Redesigning a three-helix minibinder against a tetratricopeptide repeat protein

The target is a tetratricopeptide repeat protein from Thiopseudomonas alkaliphila; the sequence shown may be one domain of it.

Target sequence: MTQNNTTMVERFLAMIEKDQDNAMVRLSLGNAYLAEKLYPEAITHLKTAIEHDQSYSAAWLNLAKAYELAGDYAKAIDTYQKTAEIAEEKGDLQIVRQAEVLMKKTQKKLHNVEAITTAEAKHSAD

Starting binder, 80 residues: MSSALRQALIDMEKAEERFFKVLESDEDDEEERNATIEQLKKVLAAFEALAASGSYSSSERKIIKKNIAAAALQITRLTV

Backbone model:
């Protein structure tokens, strides 16, 4: 998988260099970077996919995932909420359900981080 | 609607429910995740074969395309 994803990144970058720059290519490139755990690169290309097509529900969903995997839970939650709005307007009910499930799971992660931070602050004040 | 398309839709519904059970779970069950990926791949291949046949109405082709996209996205979600 790692060898395939590195090759896929190179392939999609070559397509962009040859003026085949579109929302689908950018989504695929972003997904390849996600598989390599290169989250800043993934975020950049997923945002570019959305610039090409602002209603591209799958690109919004994967941007939220990239923020979540990068540990930016607040941005992930906001992006999942936007994903659900876009997907509902487009009638992509499966993407709406994915966004809602993942938003709730990410909200739990954020709450747990905040609870730990609060507990550590109290111990420090002792 | 053909029996082949109806069966593919049934199989997709089953695979999708399995997908959401994995997605909603707080535990990482690698065996179940991998089995779900393989089930989604079979459903994807079935819809791709239907698309290749070329025998469907405009509305049926939209349904087939939508399910191809959905299955591919679900596979990607569980893979990354």
């Amino acid at each position: 998988m790692t060898q395939n994803n590195t090759t896929m990144v190179e392939r999609f970058l070559a397509m962009i260099e040859k003026d085949q720059d579109n929302a689908m290519v950018r989504l695929s490139l972003g997904n390849a970077y996600l598989a390599e755990k290169l989250y800043p690169e993934a975020i950049t290309h997923l945002k570019t996919a959305i610039e090409h097509d602002q209603s591209y529900s799958a690109a919004w969903l994967n941007l939220a995932k990239a923020y979540e995997l990068a540990g930016d839970y607040a941005k992930a939650i906001d992006t999942y909420q936007k994903t659900a709005e876009i997907a509902e307007e487009k009638g992509d009910l499966q993407i709406v359900r994915q966004a809602e499930v993942l938003m709730k799971k990410t909200q739990k992660k954020l709450h747990n981080v905040e609870a730990i931070t609060t507990a550590e602050a109290k111990h420090s004040a002792d | 609607m053909s029996s082949a398309l109806r069966q593919a839709l049934i199989d997709m519904e089953k695979a999708e429910e399995r997908f959401f059970k994995v997605l909603e779970s707080d535990e990482d069950d690698e065996e179940e995740r991998n089995a779900t990926i393989e089930q989604l791949k079979k459903v994807l291949a079935a819809f791709e074969a239907l698309a290749a046949s070329g025998s469907y109405s405009s509305s049926e082709r939209k349904i087939i395309k939508k399910n191809i996209a959905a299955a591919a996205l679900q596979i990607t979600r569980l893979t990354v």

The structures here are computed, and so is every statement about binding; read each effect as a prediction, not a measurement.

Step 1. The parent, meaning the best design so far, is here the starting design, and the edits are Glu16Asn and Ala51Phe. The complex between the target and this double variant is predicted to be less tightly bound than the parent's. Binder residue 16, on helix 1, hydrogen-bonds to target Gln94 and also rests against it. Asn16 keeps the hydrogen bond but loses the packing, perhaps because its side chain is shorter. Residue 51, on helix 2, has no steady target contact as Ala or as Phe. The parent stays as it was.

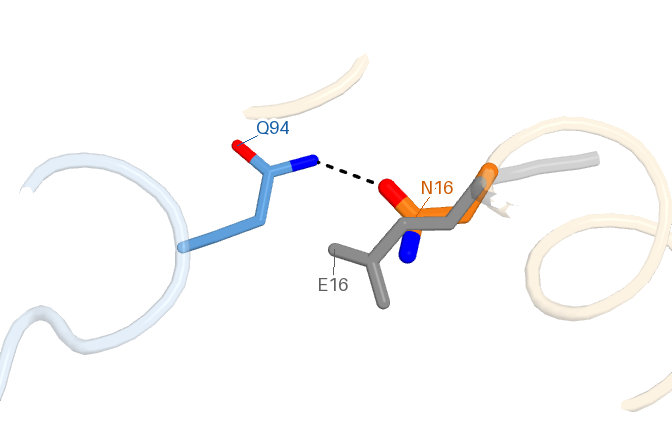
Glu16Asn beside target Gln94, with the old side chain in gray, the new one in orange and the target residue in blue. The close-ups each come from a single predicted structure, whose polar contacts are dashed; a bond that most other predictions lack is treated as absent in the text.

Step 2. The edit is Leu23Asp, alone, on helix 1 of the binder. Incorporating it is predicted to reduce affinity by a large margin. Leu23 packs against target Gln98, Val101 and Leu102, while its backbone hydrogen-bonds to target Lys105. With Asp23 the model settles on no reliable placement, so no replacement contacts can be read. A likely reason is that a charged side chain is a poor substitute for a greasy one beside Val101 and Leu102. The parent is unchanged.

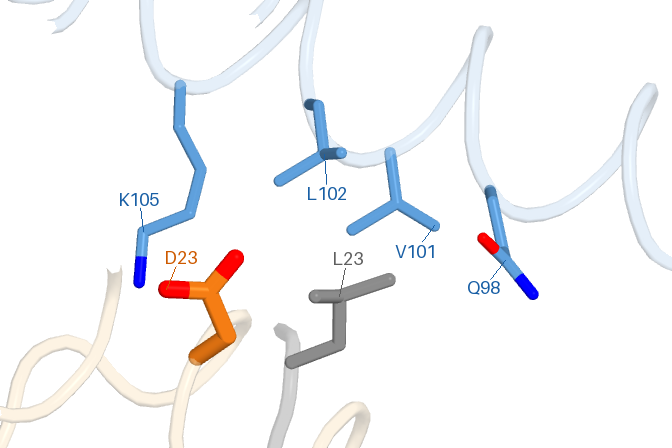
Leu23Asp, with target Gln98, Val101, Leu102 and Lys105.

Step 3. Two edits come together: Phe20His on helix 1 and Arg77Tyr near the end of helix 3. Together they are predicted to make binding much weaker. In the parent, Phe20 packs on target Arg97 and Gln98. Arg77 lies against target Lys65 and Leu102, although its positive charge sits close to that of Lys65. The variant's pose is too uncertain to show what His20 or Tyr77 would touch. His is more polar than Phe, which may cost packing, but the pair cannot be separated. The parent carries on.

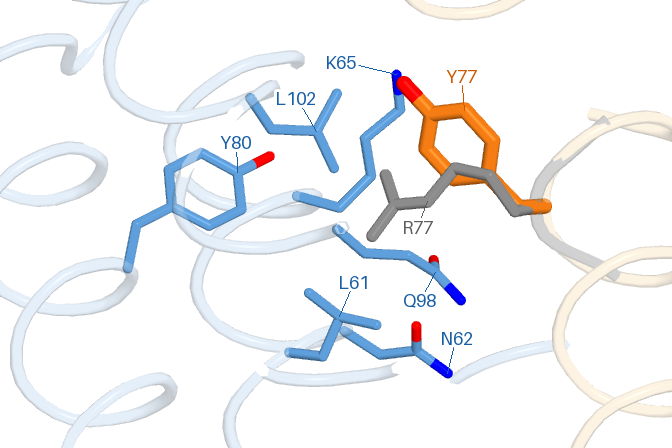
Arg77Tyr laid onto the parent's pose, with target Leu61, Asn62, Lys65, Tyr80, Gln98 and Leu102.

Step 4. The edits are Glu24Val on helix 1 and Leu73Ile on helix 3. The variant's predicted affinity probably sinks far below the parent's. Glu24 forms a salt bridge with target Arg97 and packs on Val101; Leu73 packs on target Ala58, Leu61 and Ile95. Val cannot form a salt bridge, which may account for part of the loss. Leu73Ile is a subtle change of shape, and its share is unknown. With the binder not confidently placed, the new contacts are unreadable. Neither edit is kept.

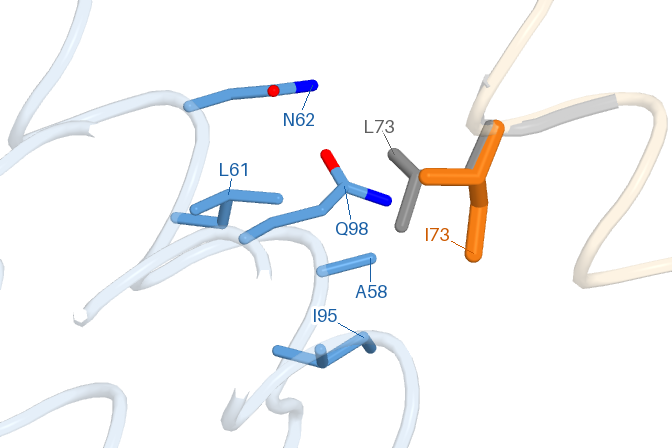
Leu73Ile laid onto the parent's pose, with target Ala58, Leu61, Asn62, Ile95 and Gln98.

Step 5. The edit is Leu23Phe, alone. Relative to the parent, it is predicted to make the interaction with the target much weaker. Leu23 is the residue that packs on target Gln98, Val101 and Leu102. Phe is also hydrophobic, so loss of greasy character cannot be the explanation. Its larger ring may not fit where Leu does, but the model offers no dependable pose to confirm this. The parent remains the starting design.

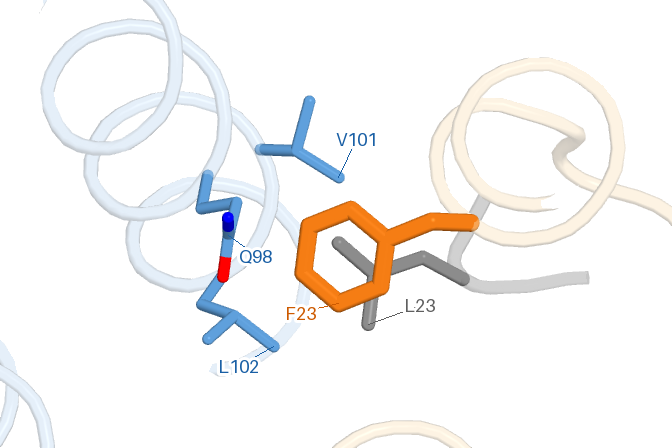
Leu23Phe, with target Gln98, Val101 and Leu102.

Step 6. The edits are Glu24Asp on helix 1 and Lys66Glu on helix 3. This pair in the binder is predicted to be a far poorer binder than the parent. Glu24 pairs with target Arg97, and the Lys66 side chain hydrogen-bonds to the backbone of target Gly91. Asp24 keeps the negative charge but is shorter, so it may reach Arg97 less well; Glu66 reverses the charge at its position. Which edit matters more is open, and the variant's contacts are not resolved. The parent stands.

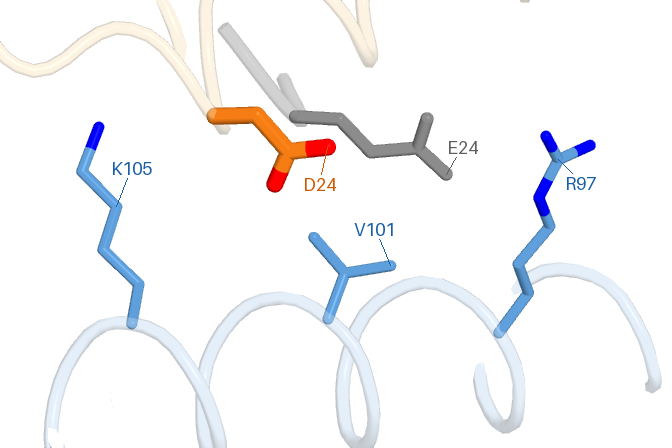
Glu24Asp, with target Arg97, Val101 and Lys105.

Step 7. The edits are Leu73Tyr on helix 3 and Val80Ala at the binder's last residue. The complex between the target and this variant is predicted to be bound far less tightly than the parent's. Leu73 packs on target Ala58, Leu61 and Ile95, and Val80 packs on target Ala35. Tyr is bulkier and more polar than Leu, while Ala offers less surface than Val, so either could cost packing. The model gives no trustworthy arrangement to decide between them. Both edits are dropped.

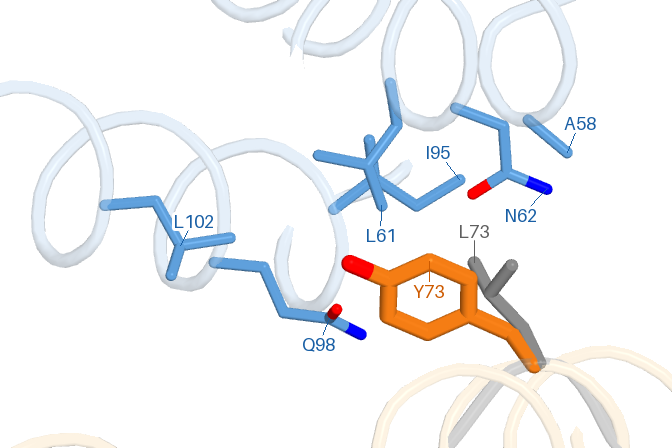
Leu73Tyr laid onto the parent's pose, with target Ala58, Leu61, Asn62, Ile95, Gln98 and Leu102.

Step 8. The edits are Phe20Tyr and Glu24Gln, both on helix 1. Incorporating them is predicted to reduce affinity greatly. Phe20 packs on target Arg97 and Gln98, and Glu24 makes a salt bridge with that same Arg97. Gln24 has no charge to offer Arg97, a plausible part of the loss. Tyr20 keeps the aromatic ring and adds a hydroxyl, and its effect cannot be told apart here. No firm pose emerges, and the parent is retained.

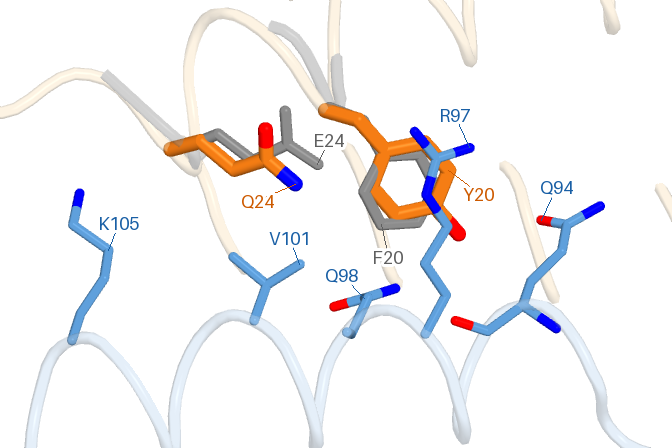
Phe20Tyr and Glu24Gln laid onto the parent's pose, with target Gln94, Arg97, Gln98, Val101 and Lys105.

Step 9. The edits are Glu17Lys and Leu23Met, again on helix 1. Together they are predicted to make binding much weaker. Glu17 has no steady contact with the target, whereas Leu23 packs on target Gln98, Val101 and Leu102. Met is hydrophobic too, but longer and more flexible, so it may fill the same space less well. Glu17Lys also swaps a charge, and the variant's placement is too unsure to divide the blame. The parent is still the starting design.

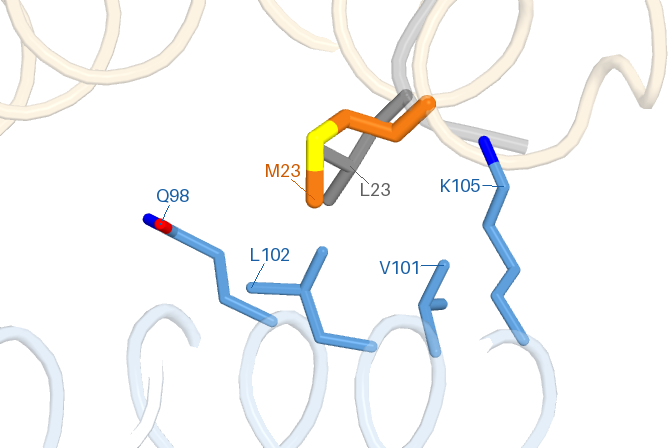
Leu23Met, with target Gln98, Val101, Leu102 and Lys105.

Step 10. The edits are Glu38Lys on helix 2 and Val80Ile at the binder's last residue. The variant's predicted affinity probably rises above the parent's. Residue 38 has no steady target contact before or after. Val80 packs on target Ala35, while Ile80 packs on target Leu34. The larger hydrophobic side chain may suit this greasy patch better, though the pair alone does not prove which edit helps. Both are carried forward, and this variant becomes the parent.

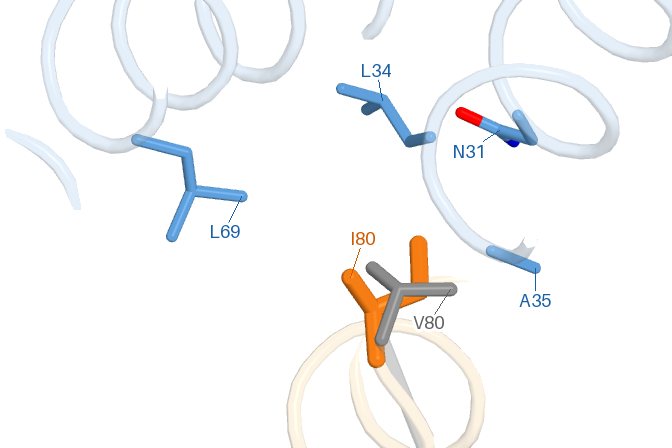
Val80Ile, with target Asn31, Leu34, Ala35 and Leu69.

Step 11. The edits are Ala70Asn and Gln74Phe, both on helix 3. Relative to the parent, they are predicted to make the interaction with the target stronger. Ala70 only packs on target Gln94; Asn70 packs there and hydrogen-bonds to it. Gln74 gives up its own hydrogen bond to Gln94, and Phe74 packs on target Gln94 and Gln98 instead. The polar contact thus moves to residue 70 while residue 74 gains aromatic surface, which may explain the gain. Nearby, binder Arg77 no longer crowds the like charge of target Lys65, but it also loses its packing on Leu102. Both edits are kept in the new parent.

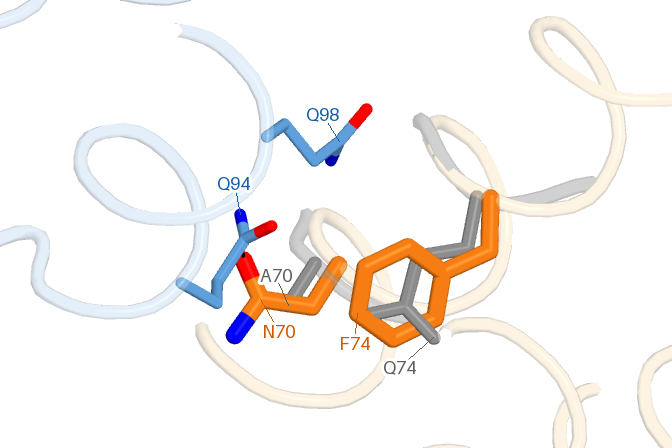
Gln74Phe and Ala70Asn, with target Gln94 and Gln98.

Step 12. The edits are Phe19Gly on helix 1 and Ser25Tyr in the loop after it. This pair in the binder is likely a far poorer binder than the parent, by prediction. Phe19 packs on target Gln98, and Gly19, having no side chain, touches nothing steadily. The backbone hydrogen bond from residue 25 to target Lys105 disappears as well. Leu23 loses its packing on Gln98, Val101 and Leu102, so the damage spreads. New polar contacts, including a salt bridge from binder Glu27 to Lys105, do not make up for it. The parent is unchanged.

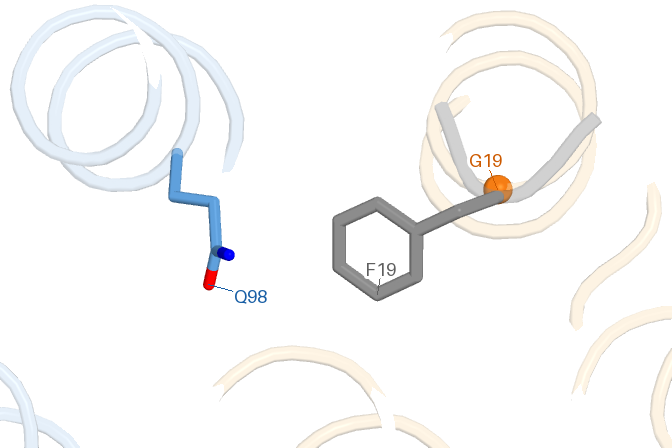
Phe19Gly, with target Gln98.

Step 13. The edits are Leu23Phe and Ser25Asp. The complex between the target and this variant is predicted to be far less tightly bound than the parent's. Leu23 packs on target Gln98, Val101 and Leu102, and both residues give backbone hydrogen bonds to target Lys105. Phe23 also does poorly alone in the starting design, so it may well contribute here. An acidic residue near Lys105 might look attractive, but no reliable pose shows whether Asp25 uses that charge. Neither edit is carried forward.

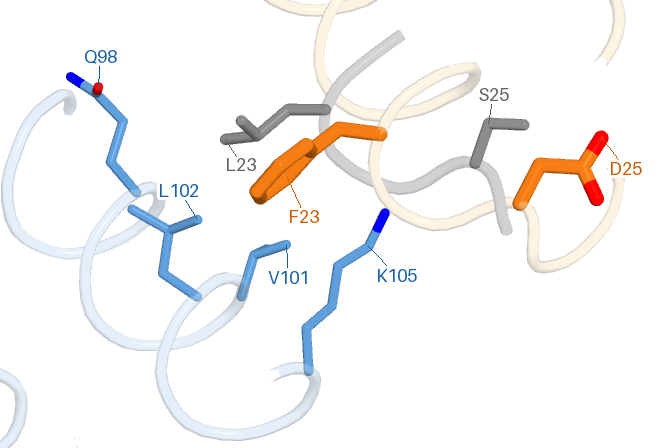
Leu23Phe and Ser25Asp, with target Gln98, Val101, Leu102 and Lys105.

Step 14. The edit is Ile80Val, alone, which restores the starting residue at the binder's end. Incorporating it is predicted to reduce affinity greatly. In this parent Ile80 packs on target Asn31, Leu34 and Ala35; Val80 keeps no steady contact. The smaller side chain probably offers too little hydrophobic surface. Arg77 also loses its hydrogen bond to target Asn62 and again sits near the like charge of Lys65. Because nothing else is edited, this step isolates the preference for Ile in the current parent, which stays.

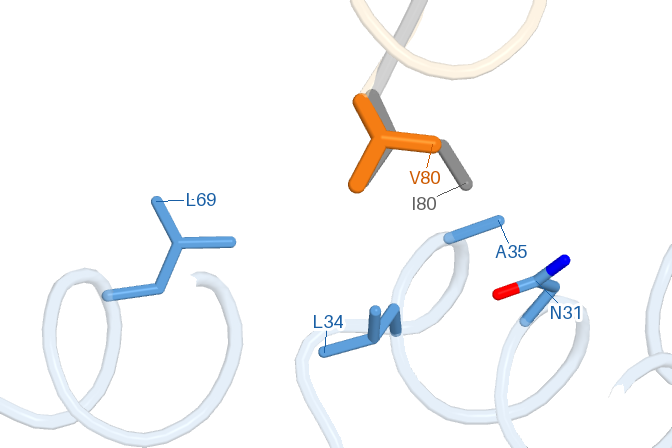
Ile80Val, with target Asn31, Leu34, Ala35 and Leu69.

Step 15. The edit is Asp26Tyr, alone, in the loop after helix 1. It is predicted to make binding much weaker. Asp26 forms a salt bridge with target Lys108; Tyr26 has no steady contact. The simplest inference is that losing the negative charge removes the attraction to Lys108. The neighboring Ser25 backbone hydrogen bond to target Lys105 goes too, although binder Glu27 picks up a salt bridge with that lysine. The parent keeps Asp26.

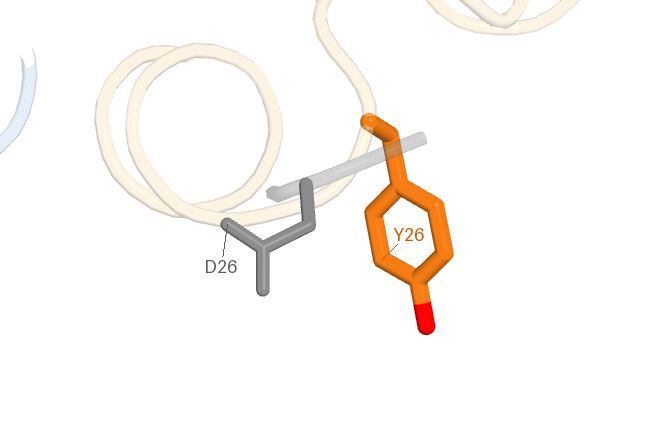
Asp26Tyr, with the old binder laid onto the new pose and no target residue close enough to be drawn.

Step 16. The edit is Arg77Gln, alone, on helix 3. The variant's predicted affinity probably rises above the parent's. Arg77 hydrogen-bonds to target Asn62 and packs on target Lys65. Gln77 keeps the hydrogen bond and gives up the packing, while binder Ile80 now packs on Lys65. Removing a positive charge from beside a target lysine is a reasonable explanation. Arg77Gln joins the earlier gains, and this variant becomes the parent.

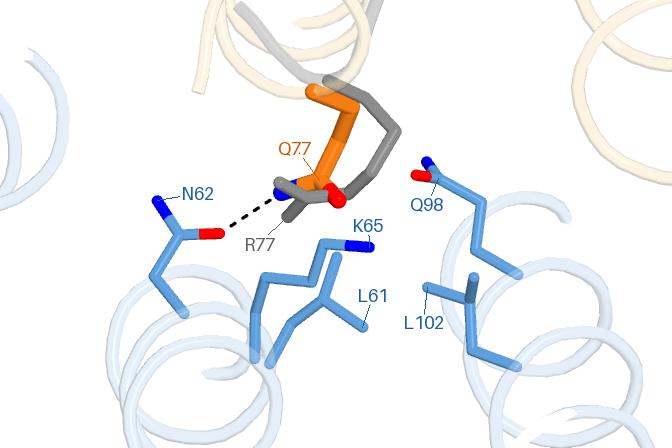
Arg77Gln, with target Leu61, Asn62, Lys65, Gln98 and Leu102.

Step 17. The edits are Asp26Trp in the loop and Gln77Asn on helix 3. Relative to the parent, they are predicted to make the interaction neither clearly stronger nor clearly weaker. Trp26 swaps the salt bridge to target Lys108 for packing on Lys104, Lys105 and Lys108. Asn77 loses the hydrogen bond to Asn62 but bonds to target Gln98, and its backbone bonds to Lys65. The new contacts may roughly replace the old ones, though two edits could also offset each other. With no gain, the parent stays.

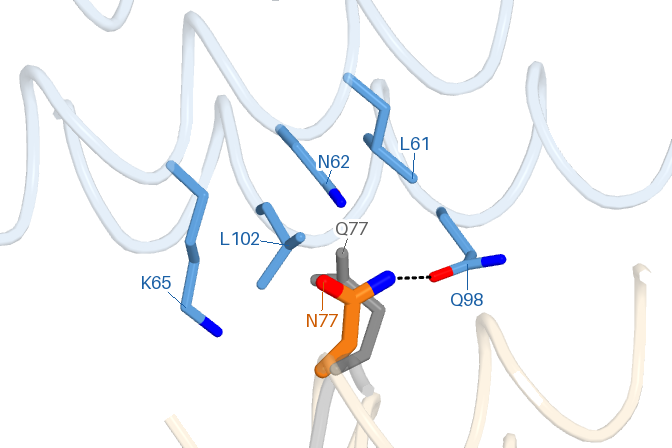
Gln77Asn, with target Leu61, Asn62, Lys65, Gln98 and Leu102.

Step 18. The edits are Phe74Trp and Gln77Met, both on helix 3. This pair in the binder is likely a poorer binder than the parent, by prediction. Phe74 packs on target Gln94 and Gln98, but Trp74 keeps only Gln94. Met77 packs on target Leu61, Lys65 and Leu102, yet loses the hydrogen bond to Asn62. Extra hydrophobic contact at 77 may not repay the lost polar one, but Trp74 could equally be responsible. The parent is retained.

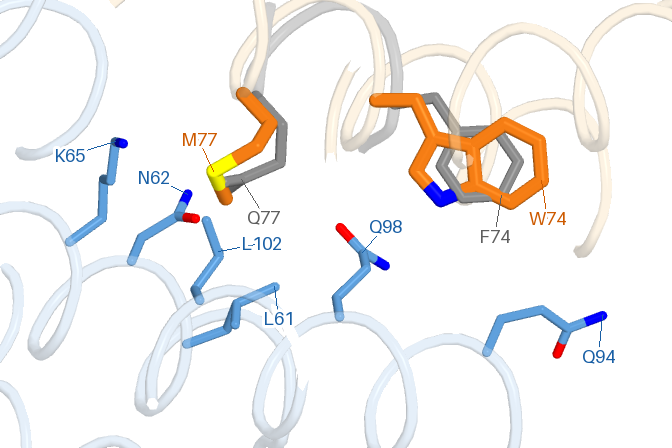
Gln77Met and Phe74Trp, with target Leu61, Asn62, Lys65, Gln94, Gln98 and Leu102.

Step 19. The edits are Leu23Glu on helix 1 and Thr76Leu on helix 3. The complex between the target and this variant is predicted to be less tightly bound than the parent's. Glu23 keeps the backbone hydrogen bond to target Lys105 but loses all packing on Gln98, Val101 and Leu102. Residue 76 packs on target Asn31 either way. A charged side chain is again a poor match for the hydrophobic contact at 23, the likelier source of the loss. Neither edit is kept.

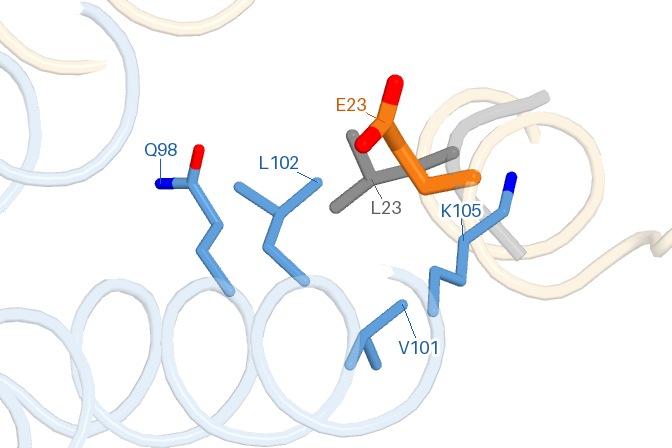
Leu23Glu, with target Gln98, Val101, Leu102 and Lys105.

The best design is therefore the variant from step 16, predicted to bind far better than the starting design. It carries Glu38Lys, Ala70Asn, Gln74Phe, Arg77Gln and Val80Ile.

Final binder: MSSALRQALIDMEKAEERFFKVLESDEDDEEERNATIKQLKKVLAAFEALAASGSYSSSERKIIKKNIANAALFITQLTI

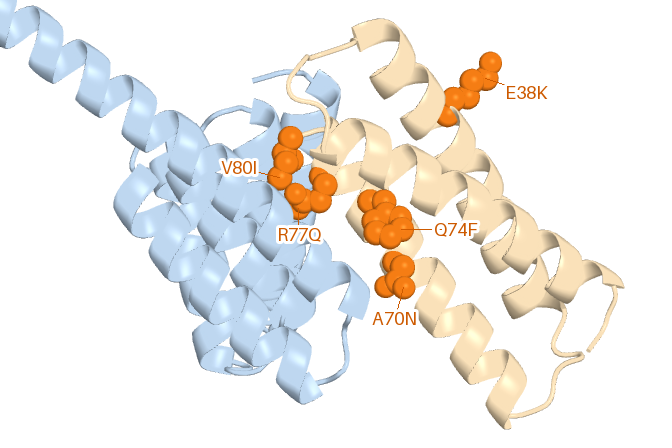
The whole final complex, with the target in pale blue, the binder in pale orange and the side chains that differ from the start as orange spheres.

What this target wants, as far as the predictions go, starts with Leu at binder position 23, against target Gln98, Val101 and Leu102. Asp and Phe each fare much worse there alone, and Met and Glu also lose in company, so both charge and a changed hydrophobic shape are best avoided. The predictions also favor keeping Phe19 and Phe20 beside Gln98, and Leu73 against Ala58, Leu61 and Ile95, though these were edited only alongside other residues.

Charge should complement the target. Glu24 faces Arg97, and every replacement tried loses, always with a partner edit. Asp26 suits Lys108; Tyr is much worse alone, while Trp holds level only together with Gln77Asn. At 77, neutral Gln is favored over Arg near Lys65, with a hydrogen bond to Asn62.

On helix 3, Asn70 and Phe74 work as a pair over Gln94 and Gln98, their separate shares unknown. At the binder's end, Ile80 is favored over Val against the patch around Leu34. Avoid trimming that hydrophobic contact, placing positive charge beside Lys65, or giving up an acidic partner for Arg97 or Lys108 without new contacts to replace it.